Editing a nanobody against a Microvirus nonstructural protein

The target is a nonstructural protein from Microvirus sp., or possibly one domain of it: MKKLYAIIDTASTLIIGGVHVFAHDAAAIRFFGDLVGDPQTMMGRHPNDHNLLALASLDEETGELLTDGCPSVVVTGAALKASQQQAQEQAERSNG

The starting binder is a nanobody, numbered sequentially along its chain: EVQLVESGGGLVQAGGSLRLSCVASGIAVRNHDMAWYRQPPGNERDWVATIMPFITAYADSVKGRFTVSRDNAKNTLYLQMNSLEPEDTATYYCWDEDSKIWGQGTLVTVSS

Folding the sequences together gives this model.
Amino acid sequence: MKKLYAIIDTASTLIIGGVHVFAHDAAAIRFFGDLVGDPQTMMGRHPNDHNLLALASLDEETGELLTDGCPSVVVTGAALKASQQQAQEQAERSNG
Amino acid sequence: EVQLVESGGGLVQAGGSLRLSCVASGIAVRNHDMAWYRQPPGNERDWVATIMPFITAYADSVKGRFTVSRDNAKNTLYLQMNSLEPEDTATYYCWDEDSKIWGQGTLVTVSS
Repeated sequence: MKKLYAIIDTASTLIIGGVHVFAHDAAAIRFFGDLVGDPQTMMGRHPNDHNLLALASLDEETGELLTDGCPSVVVTGAALKASQQQAQEQAERSNG
Repeated sequence: EVQLVESGGGLVQAGGSLRLSCVASGIAVRNHDMAWYRQPPGNERDWVATIMPFITAYADSVKGRFTVSRDNAKNTLYLQMNSLEPEDTATYYCWDEDSKIWGQGTLVTVSS
């Protein structure tokens, strides 16, 4: 089983950048976190305008998509950016 | 070179608790994305939990019962397992996502 994820633009309520398949939430968060941490991306420049959603589960053997009908927020871009900044400040103190 | 050594597994009755440890060498756990996986008898390894420097994430089957944490001073990753069920019976593995290194595993058996 894998899961389908998307990034939503909270201002337009539209999914951007397509649908992504990952094994679990942590893999999706790592992917989204690389975008939020990159100032050359829209997610990095505007983390407050982007959230990571879990859309459905995929049965890889049958191709069946399983959903409870409602996408769920895995993490907001704002919360993830704040956590990254806190972690970076701690790392700088340890190195500094 | 990176090494991960798990411990704390054993036999426990359903409803009980265990705390697993993963002692790391060759890396600083505070800087790495690290995870617990488990392999039930006769099945593939399943993701349990991941701790990143900035966030933690859990599989739905363990949310509210398991907690991942780390002690940076001891360079150790922990998995606190509460309200254990027979379905939690598995070999539990520590994984470092950044170096792609597995530990040796520690067996947890939950009896009814």

The site is mostly helical, taking in target Ala26, Ile29 and Arg30, a later stretch around Leu80, Ser83 and Gln84, and the loop residue His24. All structures and outcomes here are computed predictions; none comes from an assay. Edits are always to the binder, and each mutant is made from and compared with the incumbent, the best design so far.

Is Thr50Ala, in CDR2, favourable or unfavourable for binding? Unfavourable, by prediction. Thr50 rests against target Ala26, and with alanine there the binder cannot be placed reliably. Threonine's branched side chain probably fills space that two facing methyl groups leave empty.

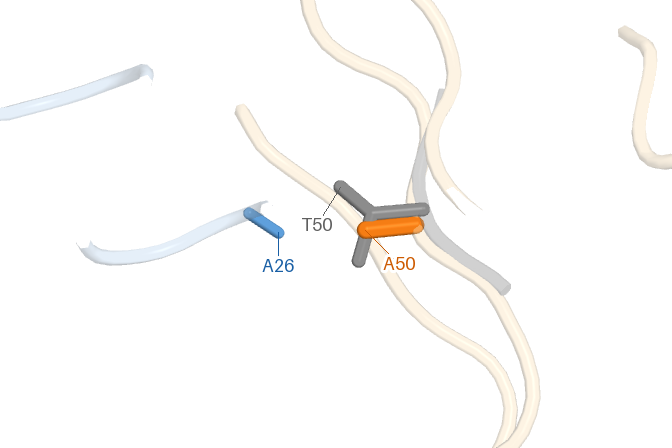
Thr50Ala beside target Ala26, with the old side chain gray, the new one orange and target residues blue. These views use one predicted model apiece and draw its polar contacts as dashes; the text counts only contacts that most of the models share.

Does Asp33Tyr, in CDR1, raise, lower or preserve binding? It is predicted to roughly preserve it. Asp33 forms a salt bridge with target Arg30, whereas tyrosine only packs against it. Binder Glu97 gains a bridge to that arginine, which may compensate. The starting design remains the incumbent.

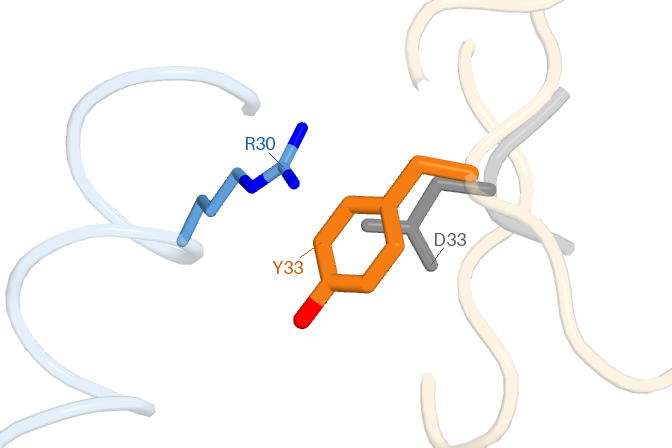
Asp33Tyr beside target Arg30.

What does Asp98Glu, in CDR3, do to complex formation? It is predicted to leave it about unchanged. Asp98 pairs with target Arg30, while the longer glutamate finds no lasting partner, so this bridge looks dispensable. The edit is not kept.

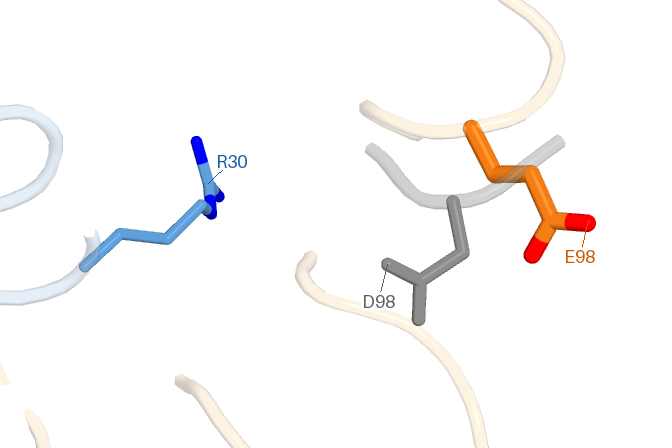
Asp98Glu beside target Arg30.

Does Asp33Asn/Pro53Lys/Phe54Tyr reduce affinity for the target? No, it raises the predicted affinity, and this mutant becomes the incumbent. Asn33 gives up the bridge to target Arg30, but binder Glu97 forms one and Met52 now packs against the arginine. In CDR2, Lys53 only grazes target Ala87, as proline did. Tyr54 keeps phenylalanine's packing on target Leu80, Ser83 and Gln84, without the backbone hydrogen bond to Ser83. This mutant alone cannot apportion the credit.

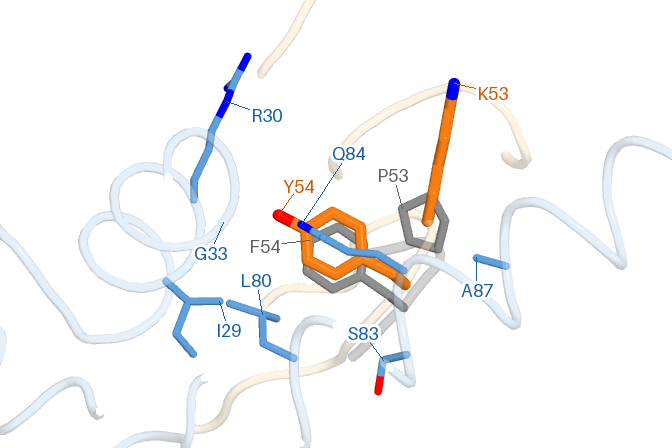
Phe54Tyr and Pro53Lys, with target residues including Leu80, Ser83, Gln84 and Ala87.

Is the Lys53Ser/Ala57Gln/Asp98Ile mutant going to bind worse? Yes, far worse in the model, which finds no dependable arrangement for the complex. In the incumbent, Lys53 and Asp98 only brush the target, while Ala57 in CDR2 sits against target Ala26. Glutamine may crowd that spot, though any of the edits could be responsible.

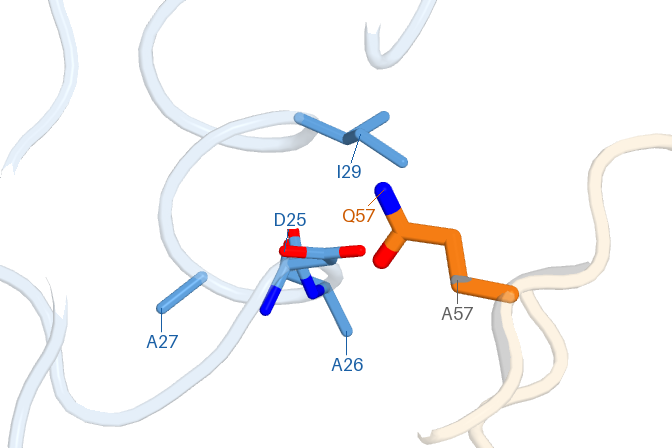
Ala57Gln overlaid on the incumbent's complex, near target Asp25, Ala26, Ala27 and Ile29.

Is Tyr54Phe favourable or unfavourable? It is computed to be unfavourable, so Tyr54 stays. Both rings lie against target Leu80, Ser83 and Gln84, so the contacts do not explain the difference. The hydroxyl may suit this partly polar surface.

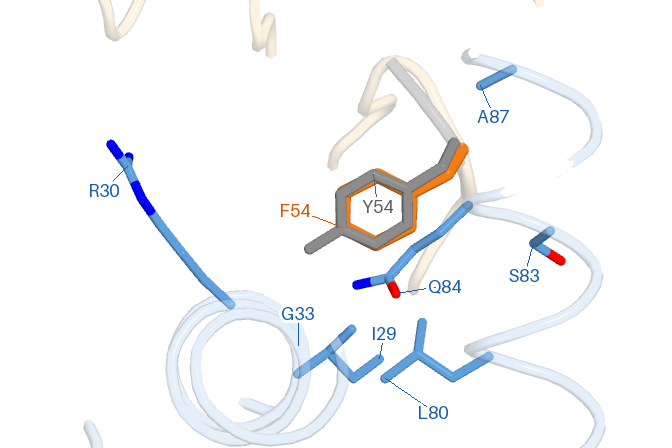
Tyr54Phe, with target residues including Leu80, Ser83 and Gln84.

Does Ile55Trp, in CDR2, raise, lower or preserve binding? It raises predicted binding and is carried forward. Isoleucine hardly reaches target Ile29, Val75 and Leu80, while tryptophan packs against these and also Ala79 and Ser83. The broad indole ring appears to cover a largely hydrophobic patch that was underused.

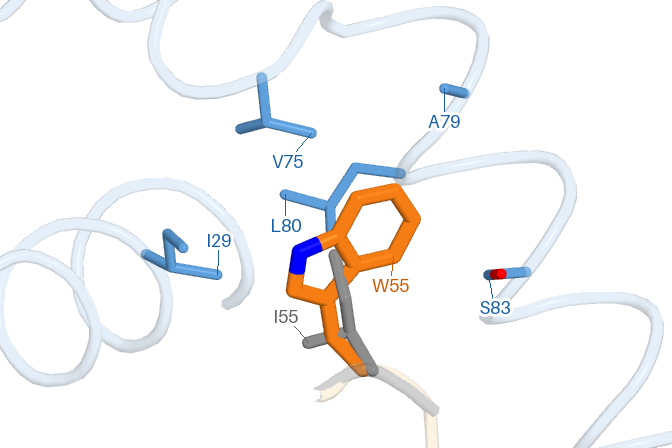
Ile55Trp among target Ile29, Val75, Ala79, Leu80 and Ser83.

How does Asn33Glu affect complex formation? Complex formation is predicted to be favoured, and this mutant is the new incumbent. Asparagine only skims target Arg30, whereas glutamate forms a salt bridge with it. Binder Asp98 loses a bridge it had regained, suggesting that Glu33 is the better placed partner.

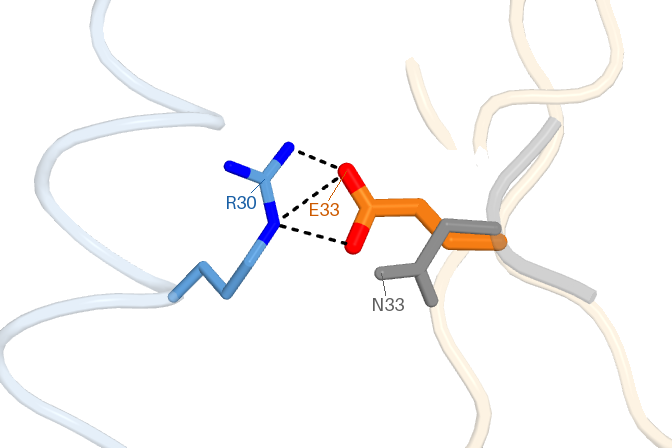
Asn33Glu beside target Arg30.

Does Lys53Asn reduce affinity? Yes, the predicted affinity falls sharply. Neither side chain does more than graze target Ala87, but binder Met52 loses its packing on target Ala26, Ile29 and Arg30, while Trp55 picks up Ala26. The effect therefore looks indirect, perhaps a shift in how CDR2 sits.

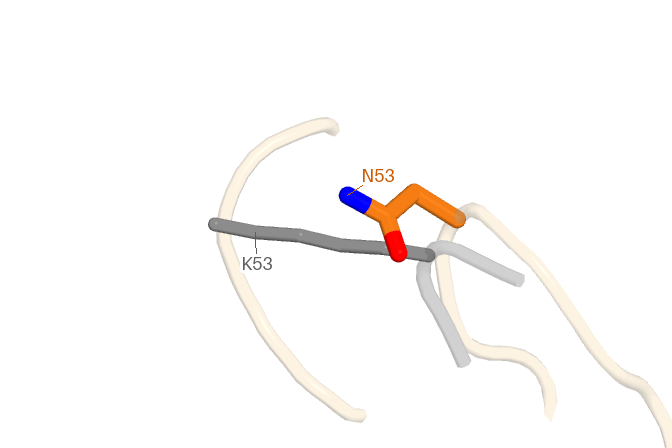
Lys53Asn, with no target residue near enough to be drawn.

Is the Thr50Ala/Tyr54Leu/Trp55Ile mutant going to bind worse? Yes, it is expected to bind far worse. Ala50 scarcely reaches target Ala26, and binder Ala57 loses that contact too. Leu54 trades target Leu80 and Gln84 for Gln86, keeping Ser83, while Ile55 lets go of Val75 and Ala79. Every edit shrinks a packing side chain, so the loss may be shared.

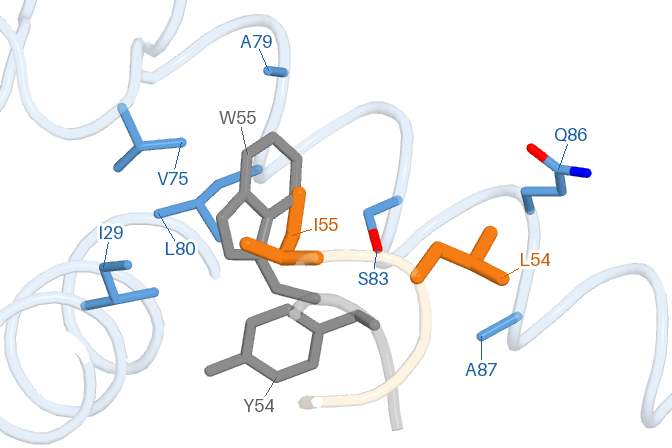
Trp55Ile and Tyr54Leu, with target residues including Ile29, Val75, Leu80, Ser83 and Gln86.

Is Thr50Ala/Lys53Asn/Trp55Ile favourable or unfavourable? Strongly unfavourable, as modelled. Ala50 again falls short of target Ala26, and Ile55 holds only Ile29 and Ser83. Asn53 does pack on target Ala87, but binder Tyr54 moves from Leu80 and Gln84 to Gln86 and Gln90, and Met52 leaves Arg30. The loop seems to slide along the helix, so the new contacts come at the expense of old ones.

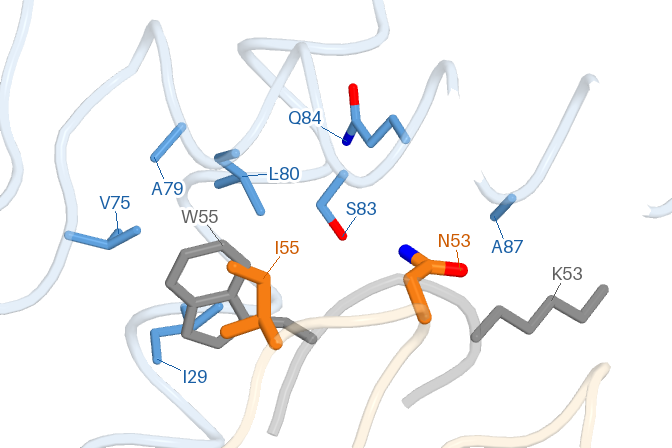
Trp55Ile and Lys53Asn, with target residues including Ile29, Leu80, Ser83 and Ala87.

Does Tyr54His/Ala57Ser/Tyr58Thr, all in CDR2, raise, lower or preserve binding? It greatly lowers predicted binding, and no trustworthy complex emerges. In the incumbent, Tyr54 lies along the target's Leu80 helix, Ala57 meets Ala26, and Tyr58 just brushes Asp25. A smaller ring and a polar group facing Ala26 could both hurt, but their effects are not separated.

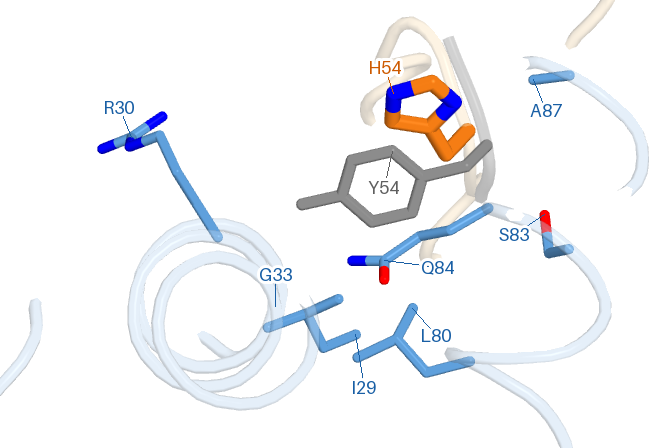
Tyr54His, with target residues including Leu80, Ser83 and Gln84.

What does Tyr54Leu alone do to complex formation? Complex formation is predicted to be heavily disfavoured, with the binder's position left uncertain. Leucine is hydrophobic but shorter and not flat, and it probably cannot span target Leu80, Ser83 and Gln84 as the ring does.

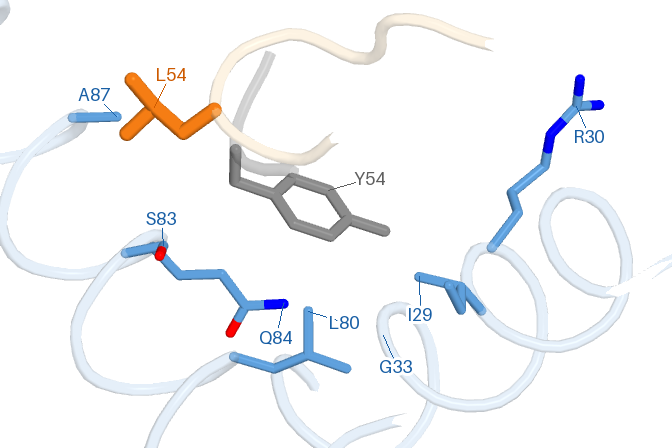
Tyr54Leu, with target residues including Leu80, Ser83 and Gln84.

Does Trp55Lys reduce affinity? Yes, the computed affinity drops a long way. Lysine still reaches target Ile29, Val75 and Leu80 but loses Ala79 and Ser83, and binder Met52 comes off target Arg30. A slim, charged side chain is likely a poor cover for this greasy patch.

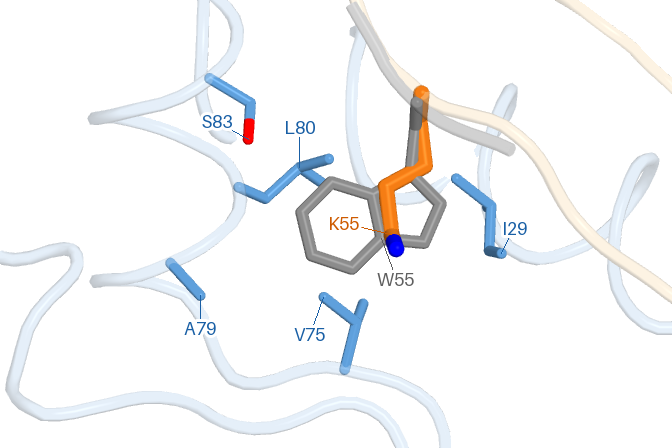
Trp55Lys among target Ile29, Val75, Ala79, Leu80 and Ser83.

Is the Arg30Ser/Lys53Arg/Glu97Asp mutant going to bind worse? Yes, worse by prediction. The binder's own Arg30, in CDR1, grazes target Ser94, and serine loses even that. Arg53, like lysine, only skims target Ala87. In CDR3, Asp97 keeps the bridge to target Arg30 but lacks glutamate's packing against it, a plausible cost that is not isolated here.

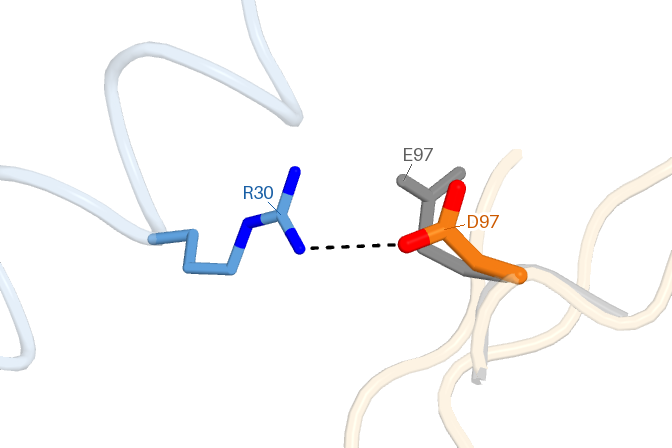
Glu97Asp beside target Arg30.

Is Tyr54Pro favourable or unfavourable? It is predicted to be very unfavourable, and the model cannot settle on a complex. Proline removes the aromatic ring from target Leu80, Ser83 and Gln84, and its constrained backbone may also distort CDR2.

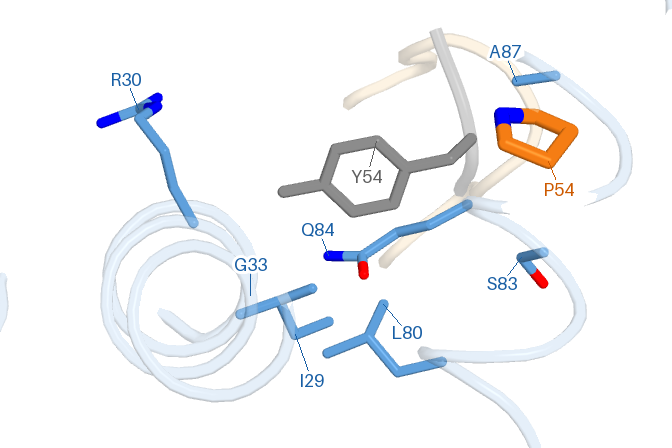
Tyr54Pro, with target residues including Leu80, Ser83 and Gln84.

The best design carries Asp33Glu/Pro53Lys/Phe54Tyr/Ile55Trp and is predicted to bind far better than the start, with moderate confidence in its modelled interface. Its sequence is: EVQLVESGGGLVQAGGSLRLSCVASGIAVRNHEMAWYRQPPGNERDWVATIMKYWTAYADSVKGRFTVSRDNAKNTLYLQMNSLEPEDTATYYCWDEDSKIWGQGTLVTVSS

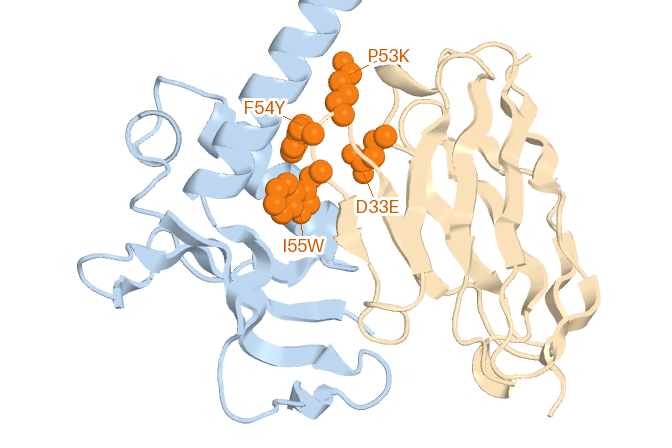
The whole final complex, with the target pale blue, the binder pale orange and side chains that differ from the start as orange spheres.

For this target, the predictions favour a CDR2 built around two aromatic residues: tryptophan at 55 over the target's Ile29, Val75, Ala79 and Leu80 patch, and tyrosine at 54 along Leu80, Ser83 and Gln84. Threonine suits 50, facing target Ala26, and lysine suits 53 despite making little contact. Target Arg30 is well served by glutamates at 33 and 97, although Glu33 is compared directly only with asparagine, and the bridge from 98 seems expendable.

Other binder contacts are never edited alone: Met52 on target Ala26, Ile29 and Arg30, Ala57 on Ala26, and framework Tyr37 and Trp47 at His24. Framework Lys63 pairs with target Asp25, which also has the like charge of binder Asp60 nearby.

The predictions argue against alanine at 50, asparagine at 53, leucine, proline or even phenylalanine at 54, and a smaller or charged side chain at 55. Larger or polar residues at 57 are suspect too, though they appear only alongside other edits.